Mutations in a nanobody modelled against RhaR

A cysteine on a helix of RhaR, a transcriptional activator from Enterobacteriaceae, lay at the heart of the site, approached by all three complementarity-determining regions (CDRs) of a 123-residue nanobody. All structures and binding effects described here were computed with a model, and none was measured.

Target sequence: MDKLITALANSLECPFALDAFCQQEQCSERVLRQQFRAQTGMTINQYLRQVRICHAQYLLQHSPLMISEISMQCGFEDSNYFSVVFTRETGMTPSQWRHLSNQSD

Starting nanobody sequence: QVQLVESGGGLAQAGGSLRLSCAASGRTSSIFTAAWFRQPPGKEREFVAAGQFIPDSTYYADSVKGRFTISRDNAKNTVYLQMNSLKPEDTAVYYCAANTRPLALGAERYDYWGQGTQVTVSS

Here is the predicted structure of the unmutated complex.
Amino acid sequence: MDKLITALANSLECPFALDAFCQQEQCSERVLRQQFRAQTGMTINQYLRQVRICHAQYLLQHSPLMISEISMQCGFEDSNYFSVVFTRETGMTPSQWRHLSNQSD
Amino acid sequence: QVQLVESGGGLAQAGGSLRLSCAASGRTSSIFTAAWFRQPPGKEREFVAAGQFIPDSTYYADSVKGRFTISRDNAKNTVYLQMNSLKPEDTAVYYCAANTRPLALGAERYDYWGQGTQVTVSS
């Protein structure tokens, strides 16, 4: 379980390949999902979504990358959907966050 | 299933410093964001500072930029607010908050709260 949490937290640029992780660890995907939910209170997909938005906040604050490139690096295929999810989770648009967070540095 | 306990509040002189601590216990592996809010006497709770720590990003209210610093000690599951160059306007009850969601500025977006610690700054 700690290996999975670490792998998810470091999954910064691509969708996480749970099937590949389960092959390496020789474990059942179903059992791992159950254990993860019991330990964290979240599904793996919920946790990964939070990691992706946290990474997007970091890139918006610390890089000049276009919002479309940031959405792709964070595993979103559609930058409009990325913007909706980002706004729902953070309370502000990606552009608003970039503007505010660059001023605070 | 996360419990937060603040400490380090008290009385300070204007221009002085205090360091607040927020110790976390329970299911802390799912915490992405920690924040400090404050409630001045007779006013609504207001945002002070927030940090997400995987990866590191911080944001400060304009009124505290350059004076306050949020930080974390992962080994102790503790978040700090270093408050320098204190002003009488900083007098408030300070609350630690934490969330399983990305960094946000609104108090309504935080699920876990401490009990609050009083900070009083005299002129």

Residues were numbered sequentially along each chain, without an antibody numbering scheme. Each variant was made from, and compared with, the best design up to that point, termed the parent sequence. All mutations were in the nanobody.

Arg27Lys, in CDR1, ranked lower than the starting design. The arginine had hydrogen-bonded to the backbone of target Ala38 and lain along Gln39, Thr40 and Gly41, whereas the variant could not be placed reliably. Lysine keeps the charge but may lack the reach and flat guanidinium group suited to this helix end.

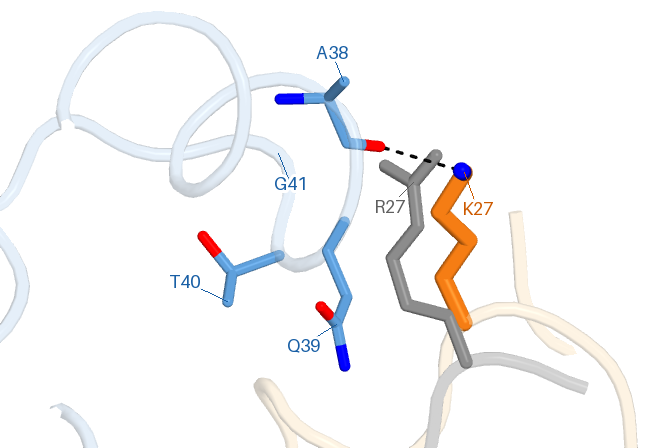
Arg27Lys beside target Ala38, Gln39, Thr40 and Gly41, with the old side chain gray, the new one orange and target residues blue. In every panel, a dashed line is a polar contact in that particular model; the discussion ignores those that don't recur across predictions.

Phe32Trp/Ile54Val/Thr58Gln produced a large predicted loss. In the parent sequence, CDR1 Phe32 sat against target Tyr47, Gln50, Val51 and Cys54, while in CDR2, Ile54 met target Ala9 and the Thr58 backbone bonded to target Gln61. No dependable complex emerged. The larger indole may have crowded its site, although the three effects could not be separated.

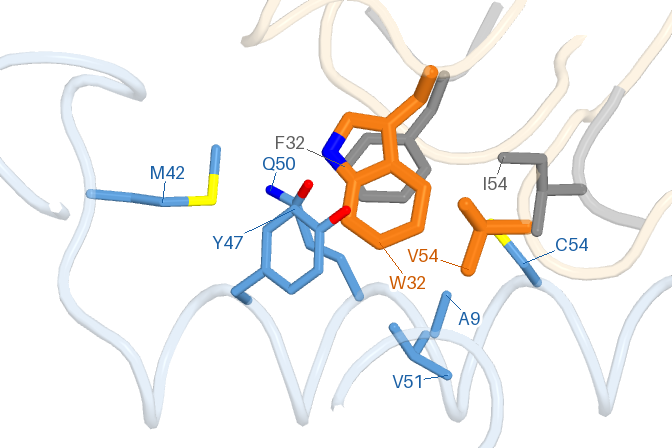
Phe32Trp and Ile54Val near target Ala9, Tyr47, Gln50, Val51 and Cys54.

Arg27Glu/Tyr59Trp/Pro102Val was less likely to bind, by the model, and its orientation was uncertain. Besides reversing the charge at position 27, it enlarged CDR2 Tyr59, which had rested on target Leu100, Ser101 and Ser104. It also removed CDR3 Pro102 from among target Ile53, Cys54, Glu89 and Thr90. Any of these changes could have been responsible.

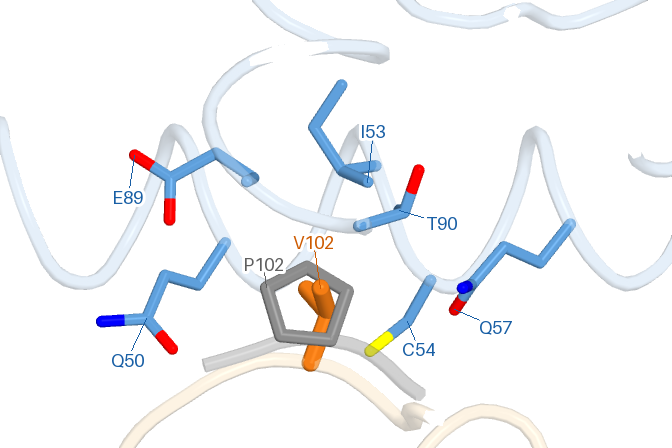
Pro102Val among target Ile53, Cys54, Glu89 and Thr90.

Ser30Glu/Asp56Glu/Arg101Tyr ranked much lower. The original residues, one per CDR, had only grazed the target: Ser30 near Thr40, Met42 and Tyr47, Asp56 near Tyr58 and His62, and Arg101 near Gln50 and Glu89. Such faint contacts did not explain why the variant lacked a reliable placement.

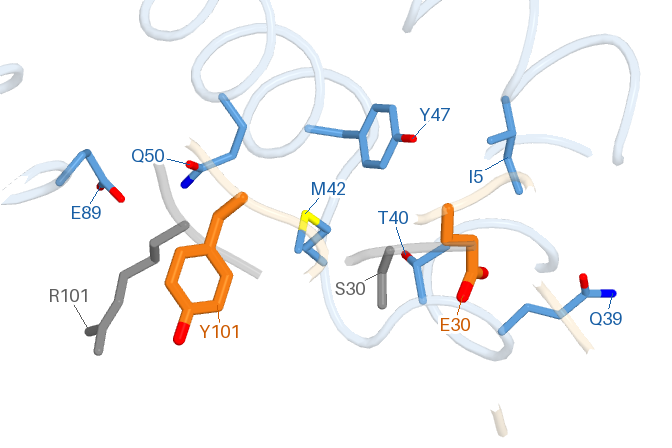
Ser30Glu and Arg101Tyr near target Thr40, Met42, Tyr47, Gln50 and Glu89.

Gln52Ser, in CDR2, left the ranking essentially unchanged and was not kept. Glutamine had lain against target Cys54 and hydrogen-bonded to its backbone, which the shorter serine scarcely reached. Nanobody Arg109 meanwhile gained contact with target Gly91. The glutamine's bond thus appeared dispensable.

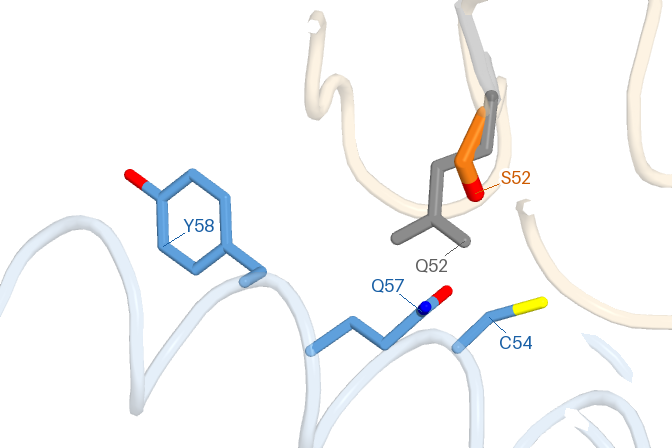
Gln52Ser beside target Cys54, Gln57 and Tyr58.

Leu103His, in CDR3, gave a predicted loss. Leucine had rested against target Trp97 while its backbone bonded to target Gln57, and with histidine the model found no convincing arrangement. A polar imidazole was probably a poorer partner for the tryptophan than an aliphatic side chain.

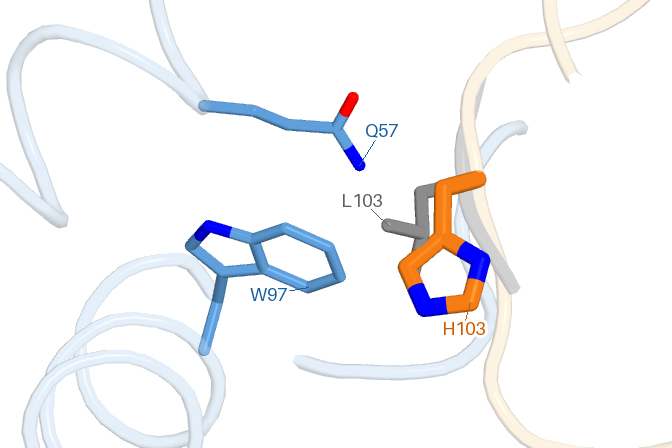
Leu103His beside target Gln57 and Trp97.

Phe32Tyr was far less likely to bind, by the model. One added hydroxyl was enough to leave the complex poorly defined. This suggested that the space among target Tyr47, Gln50, Val51 and Cys54 fitted the phenyl ring closely, with no room or no partner for a polar tip.

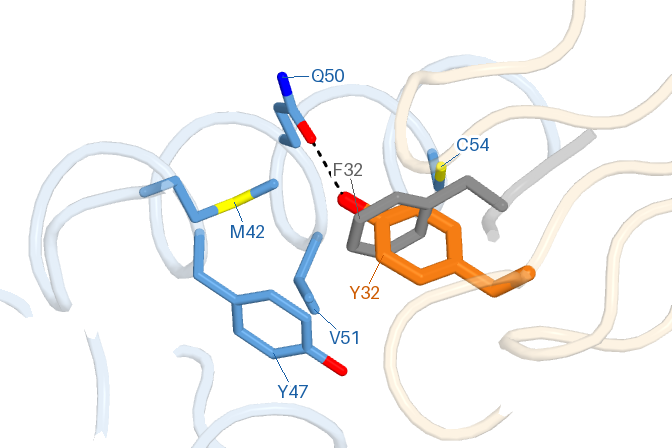
Phe32Tyr among target Met42, Tyr47, Gln50, Val51 and Cys54.

Arg109Tyr, in CDR3, made no appreciable predicted difference, and the parent sequence was retained. Hydrogen bonds from arginine to the backbone of target Arg88 and Glu89 gave way to tyrosine lying against Thr90 and Gly91. Ring contact apparently made up for the lost polar interactions.

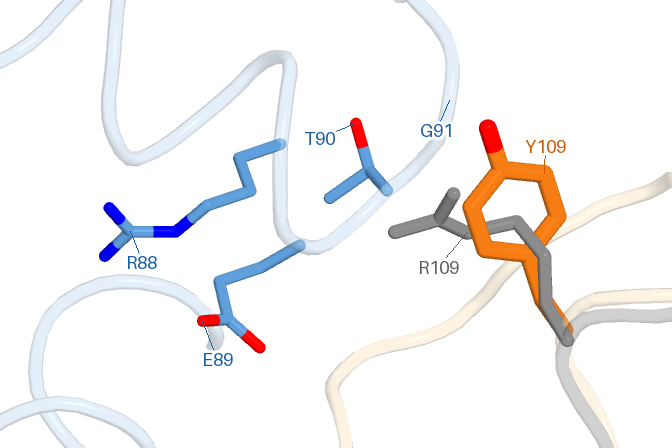
Arg109Tyr beside target Arg88, Glu89, Thr90 and Gly91.

Pro55Thr, in CDR2, brought a large predicted gain and became the parent sequence. Proline had touched target Cys54, His55 and Tyr58, and threonine kept only the last two. However, nanobody Ile54 now settled against target Cys54 and His55, and nanobody Gln52 bonded to target Gln57. Releasing proline's backbone constraint plausibly let the loop fit the helix better.

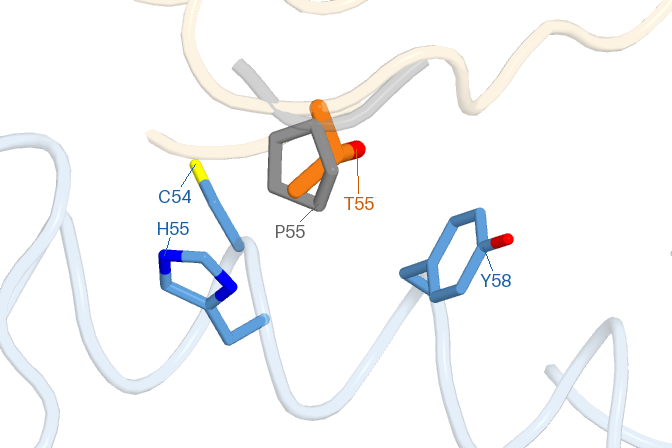
Pro55Thr beside target Cys54, His55 and Tyr58.

Ser29Leu, in CDR1, ranked about level with the new parent sequence and was set aside. Serine had skimmed target Ile5, Gln39, Thr40 and Tyr47, and leucine stayed just as loosely near the last three. The extra hydrophobic surface seemingly found nowhere to bury itself.

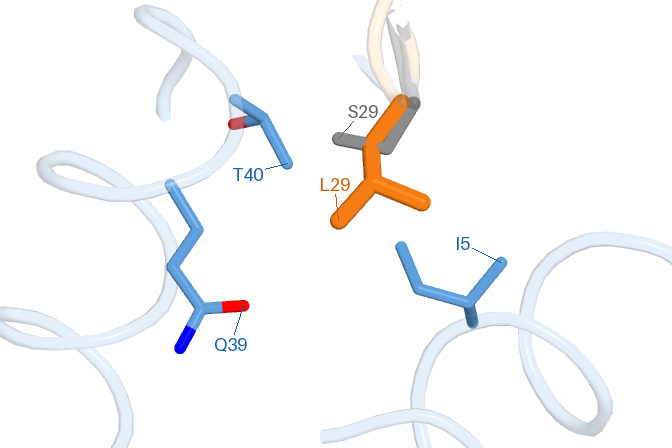
Ser29Leu near target Ile5, Gln39 and Thr40.

Ser29Lys/Pro102Lys led to a large predicted loss, with no trustworthy complex. Position 29 was peripheral, whereas Pro102 had nestled among target Ile53, Cys54, Glu89 and Thr90. A long, charged side chain in that partly nonpolar spot was the likelier cause, though neither lysine was tested alone.

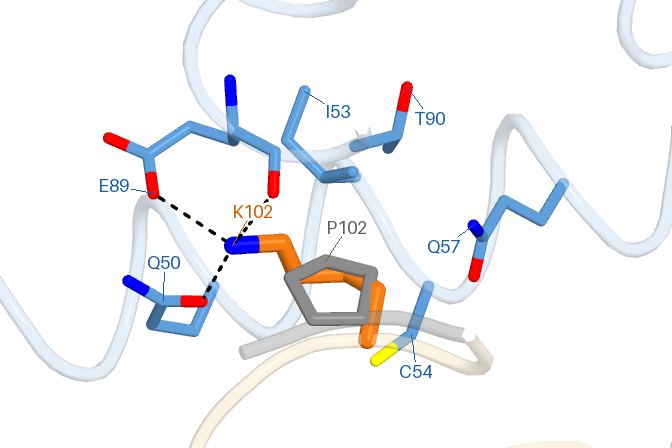
Pro102Lys among target Ile53, Cys54, Glu89 and Thr90.

Phe32Ile/Thr58Asn/Ala104Leu ranked far lower. Isoleucine reached target Tyr47 and Gln50 but lost the ring's contacts with Met42, Val51 and Cys54. Asn58 preserved the backbone bond to target Gln61, and CDR3 Leu104 leaned on target Thr90. Elsewhere, nanobody Arg27 left target Thr40, and nanobody Gln52 lost its bond to target Gln57. Underfilling of the phenylalanine site was a plausible but unisolated cause.

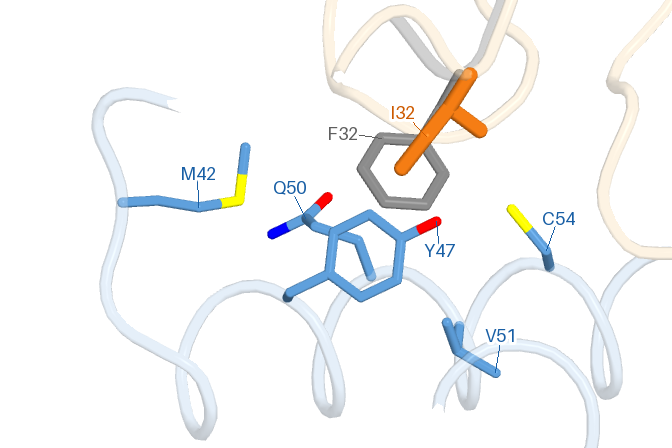
Phe32Ile among target Met42, Tyr47, Gln50, Val51 and Cys54.

Thr100Lys/Arg101Asn/Pro102Ala, all in CDR3, ranked lower. Lys100 loosened threonine's contact with target Met42, while Asn101 met target Gln50 and bonded to Glu89. Ala102 made a backbone bond to target Gln50 but, of proline's partners, retained only Ile53. Nanobody Thr55 gained a bond to the target Cys54 backbone, and the bond from nanobody Gln52 to target Gln57 disappeared. The new hydrogen bonds apparently did not offset what was lost.

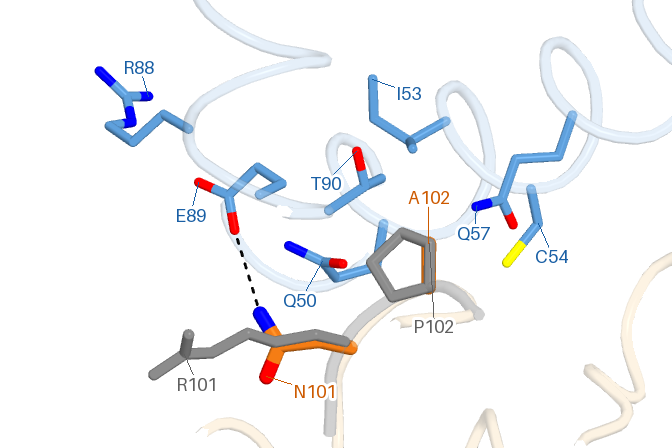
Pro102Ala and Arg101Asn near target Gln50, Ile53, Cys54, Glu89 and Thr90.

Arg101Gly/Gly106Arg/Arg109Tyr, also in CDR3, yielded a predicted gain and was carried forward. Tyr109 lay across target Glu89, Thr90 and Gly91, giving up arginine's bonds to the target backbone. Gly101 remained marginal near target Gln50, and position 106 had no persistent partner before or after. Nanobody Gln52 lost its bond to target Gln57, and Pro102 its contact with target Cys54. These contacts did not explain the gain. Since Arg109Tyr alone had been neutral in an earlier background, a change in loop conformation may have contributed.

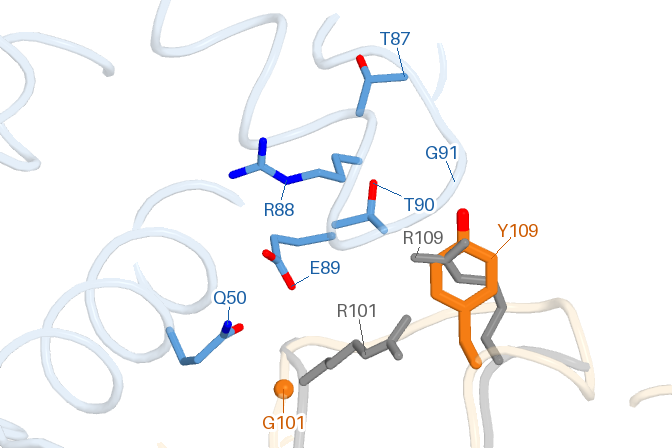
Arg109Tyr and Arg101Gly near target Gln50, Arg88, Glu89, Thr90 and Gly91.

Thr55Phe/Ser57Met, in CDR2, gave no clear predicted change and was not adopted. Phe55 added target Leu12, Val51 and Cys54 to threonine's partners, and Met57 engaged target Gln57, Tyr58 and Trp97, where serine had made little contact. Nanobody Pro102 also reached target Gln57, but nanobody Ile54 lost target Val51, Cys54 and His55. The bulkier residues seemed to trade one set of contacts for another.

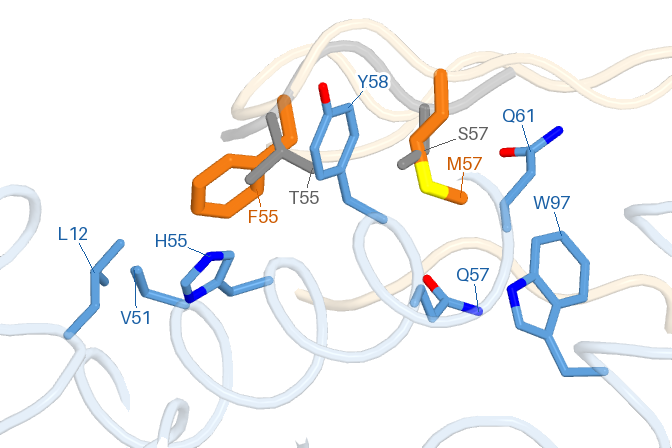
Thr55Phe and Ser57Met near target Leu12, Val51, His55, Gln57, Tyr58 and Trp97.

Leu103Arg caused a large predicted loss. The arginine abandoned target Trp97 and Gln57, instead bonding to the backbone of Arg88 and Glu89 and lying against Glu89 and Thr90. Despite some new contacts elsewhere, nanobody Ser30 and Gln52 lost their bonds to the backbone of target Thr40 and Cys54, respectively. As with histidine, a polar side chain appeared ill suited to the tryptophan surface.

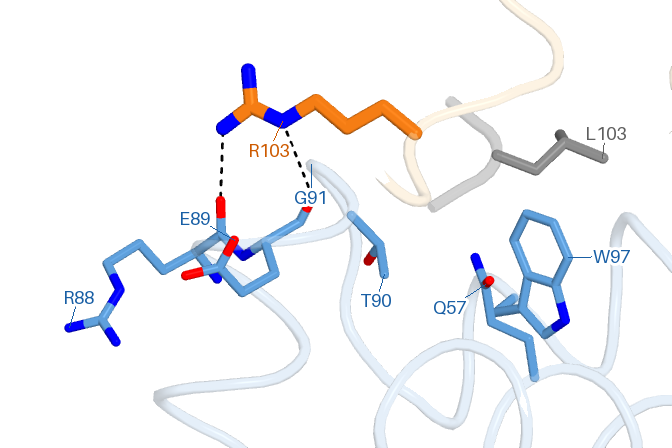
Leu103Arg near target Gln57, Arg88, Glu89, Thr90 and Trp97.

Phe32Tyr/Thr55Tyr/Pro102Glu was much less likely to bind, by the model, and could not be positioned with confidence. It repeated a mutation already unfavorable alone and put a large ring where threonine had met target His55 and Tyr58. It also introduced a carboxylate where proline had touched target Glu89, possibly adding charge repulsion.

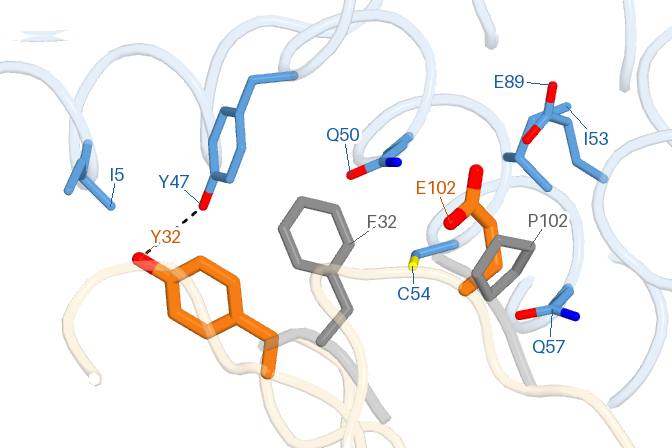
Pro102Glu and Phe32Tyr near target Tyr47, Gln50, Ile53, Cys54 and Glu89.

Phe32Ser/Gly101Val ranked far below the parent sequence, with no well-defined complex. Serine could hardly cover target Tyr47, Gln50, Val51 and Cys54 as the ring had. Valine may also have restricted CDR3 where glycine had passed close to target Gln50, so the loss could not be assigned to either mutation.

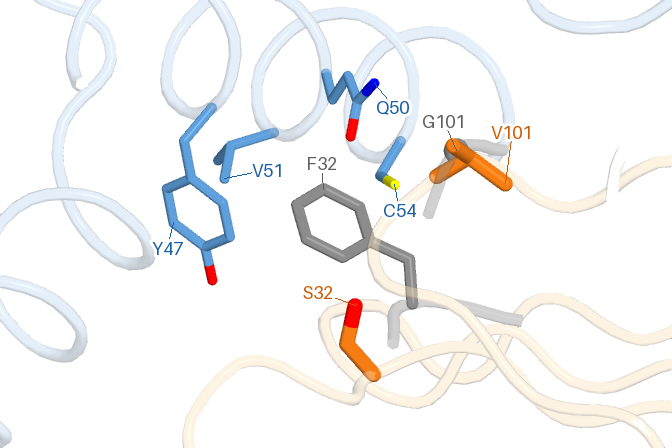
Phe32Ser and Gly101Val near target Tyr47, Gln50, Val51 and Cys54.

Gln52Asn/Leu103Ile ranked higher and became the parent sequence. Asn52 stayed against target Cys54 without glutamine's hydrogen bond, while Ile103 preserved both the backbone bond to target Gln57 and the contact with Trp97. Nanobody Thr55 gained contact with target Cys54. These conservative changes may have refined the fit, but their separate contributions were unknown.

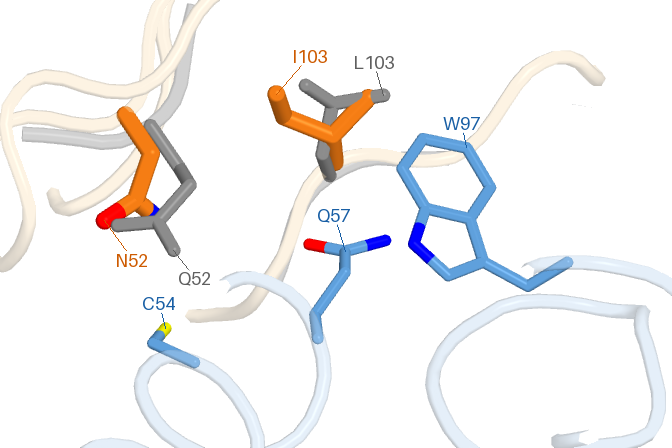
Leu103Ile and Gln52Asn beside target Cys54, Gln57 and Trp97.

The best design overall carried Gln52Asn/Pro55Thr/Arg101Gly/Leu103Ile/Gly106Arg/Arg109Tyr. It ranked far higher than the starting nanobody, and its interface was predicted with confidence.

Final nanobody sequence: QVQLVESGGGLAQAGGSLRLSCAASGRTSSIFTAAWFRQPPGKEREFVAAGNFITDSTYYADSVKGRFTISRDNAKNTVYLQMNSLKPEDTAVYYCAANTGPIALRAEYYDYWGQGTQVTVSS

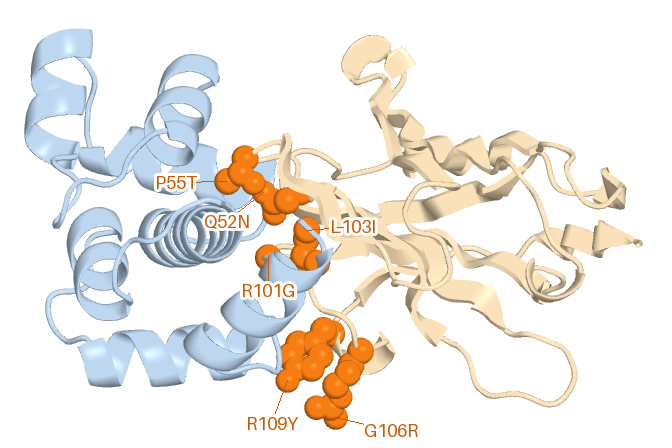
The final complex, with RhaR pale blue, the nanobody pale orange and side chains differing from the start as orange spheres.

Taken together, the predictions favored a binder that covered the target's Cys54 helix with closely fitting, uncharged side chains. Phenylalanine was preferred at nanobody position 32, against target Tyr47, Gln50 and Val51. In CDR2, threonine was favored over proline at position 55, joining Asn52 and Ile54 around target Cys54. In CDR3, the model preferred proline at 102, against target Ile53, Glu89 and Thr90, and a branched aliphatic residue at 103, against target Trp97. Backbone hydrogen bonds from nanobody positions 58, 100 and 103 engaged target Gln61, Gln50 and Gln57, respectively.

At the margins, arginine was favored over lysine at position 27, Tyr59 covered the target helix bearing Trp97 and Leu100, and position 109 accepted arginine or tyrosine. The predictions argued against polar side chains at 103 and against replacing Phe32, even with tyrosine. They also discouraged replacing Pro102, although it was only changed alongside other residues. Extra bulk or new hydrogen bonds brought no predicted benefit when they came at the expense of existing close contacts.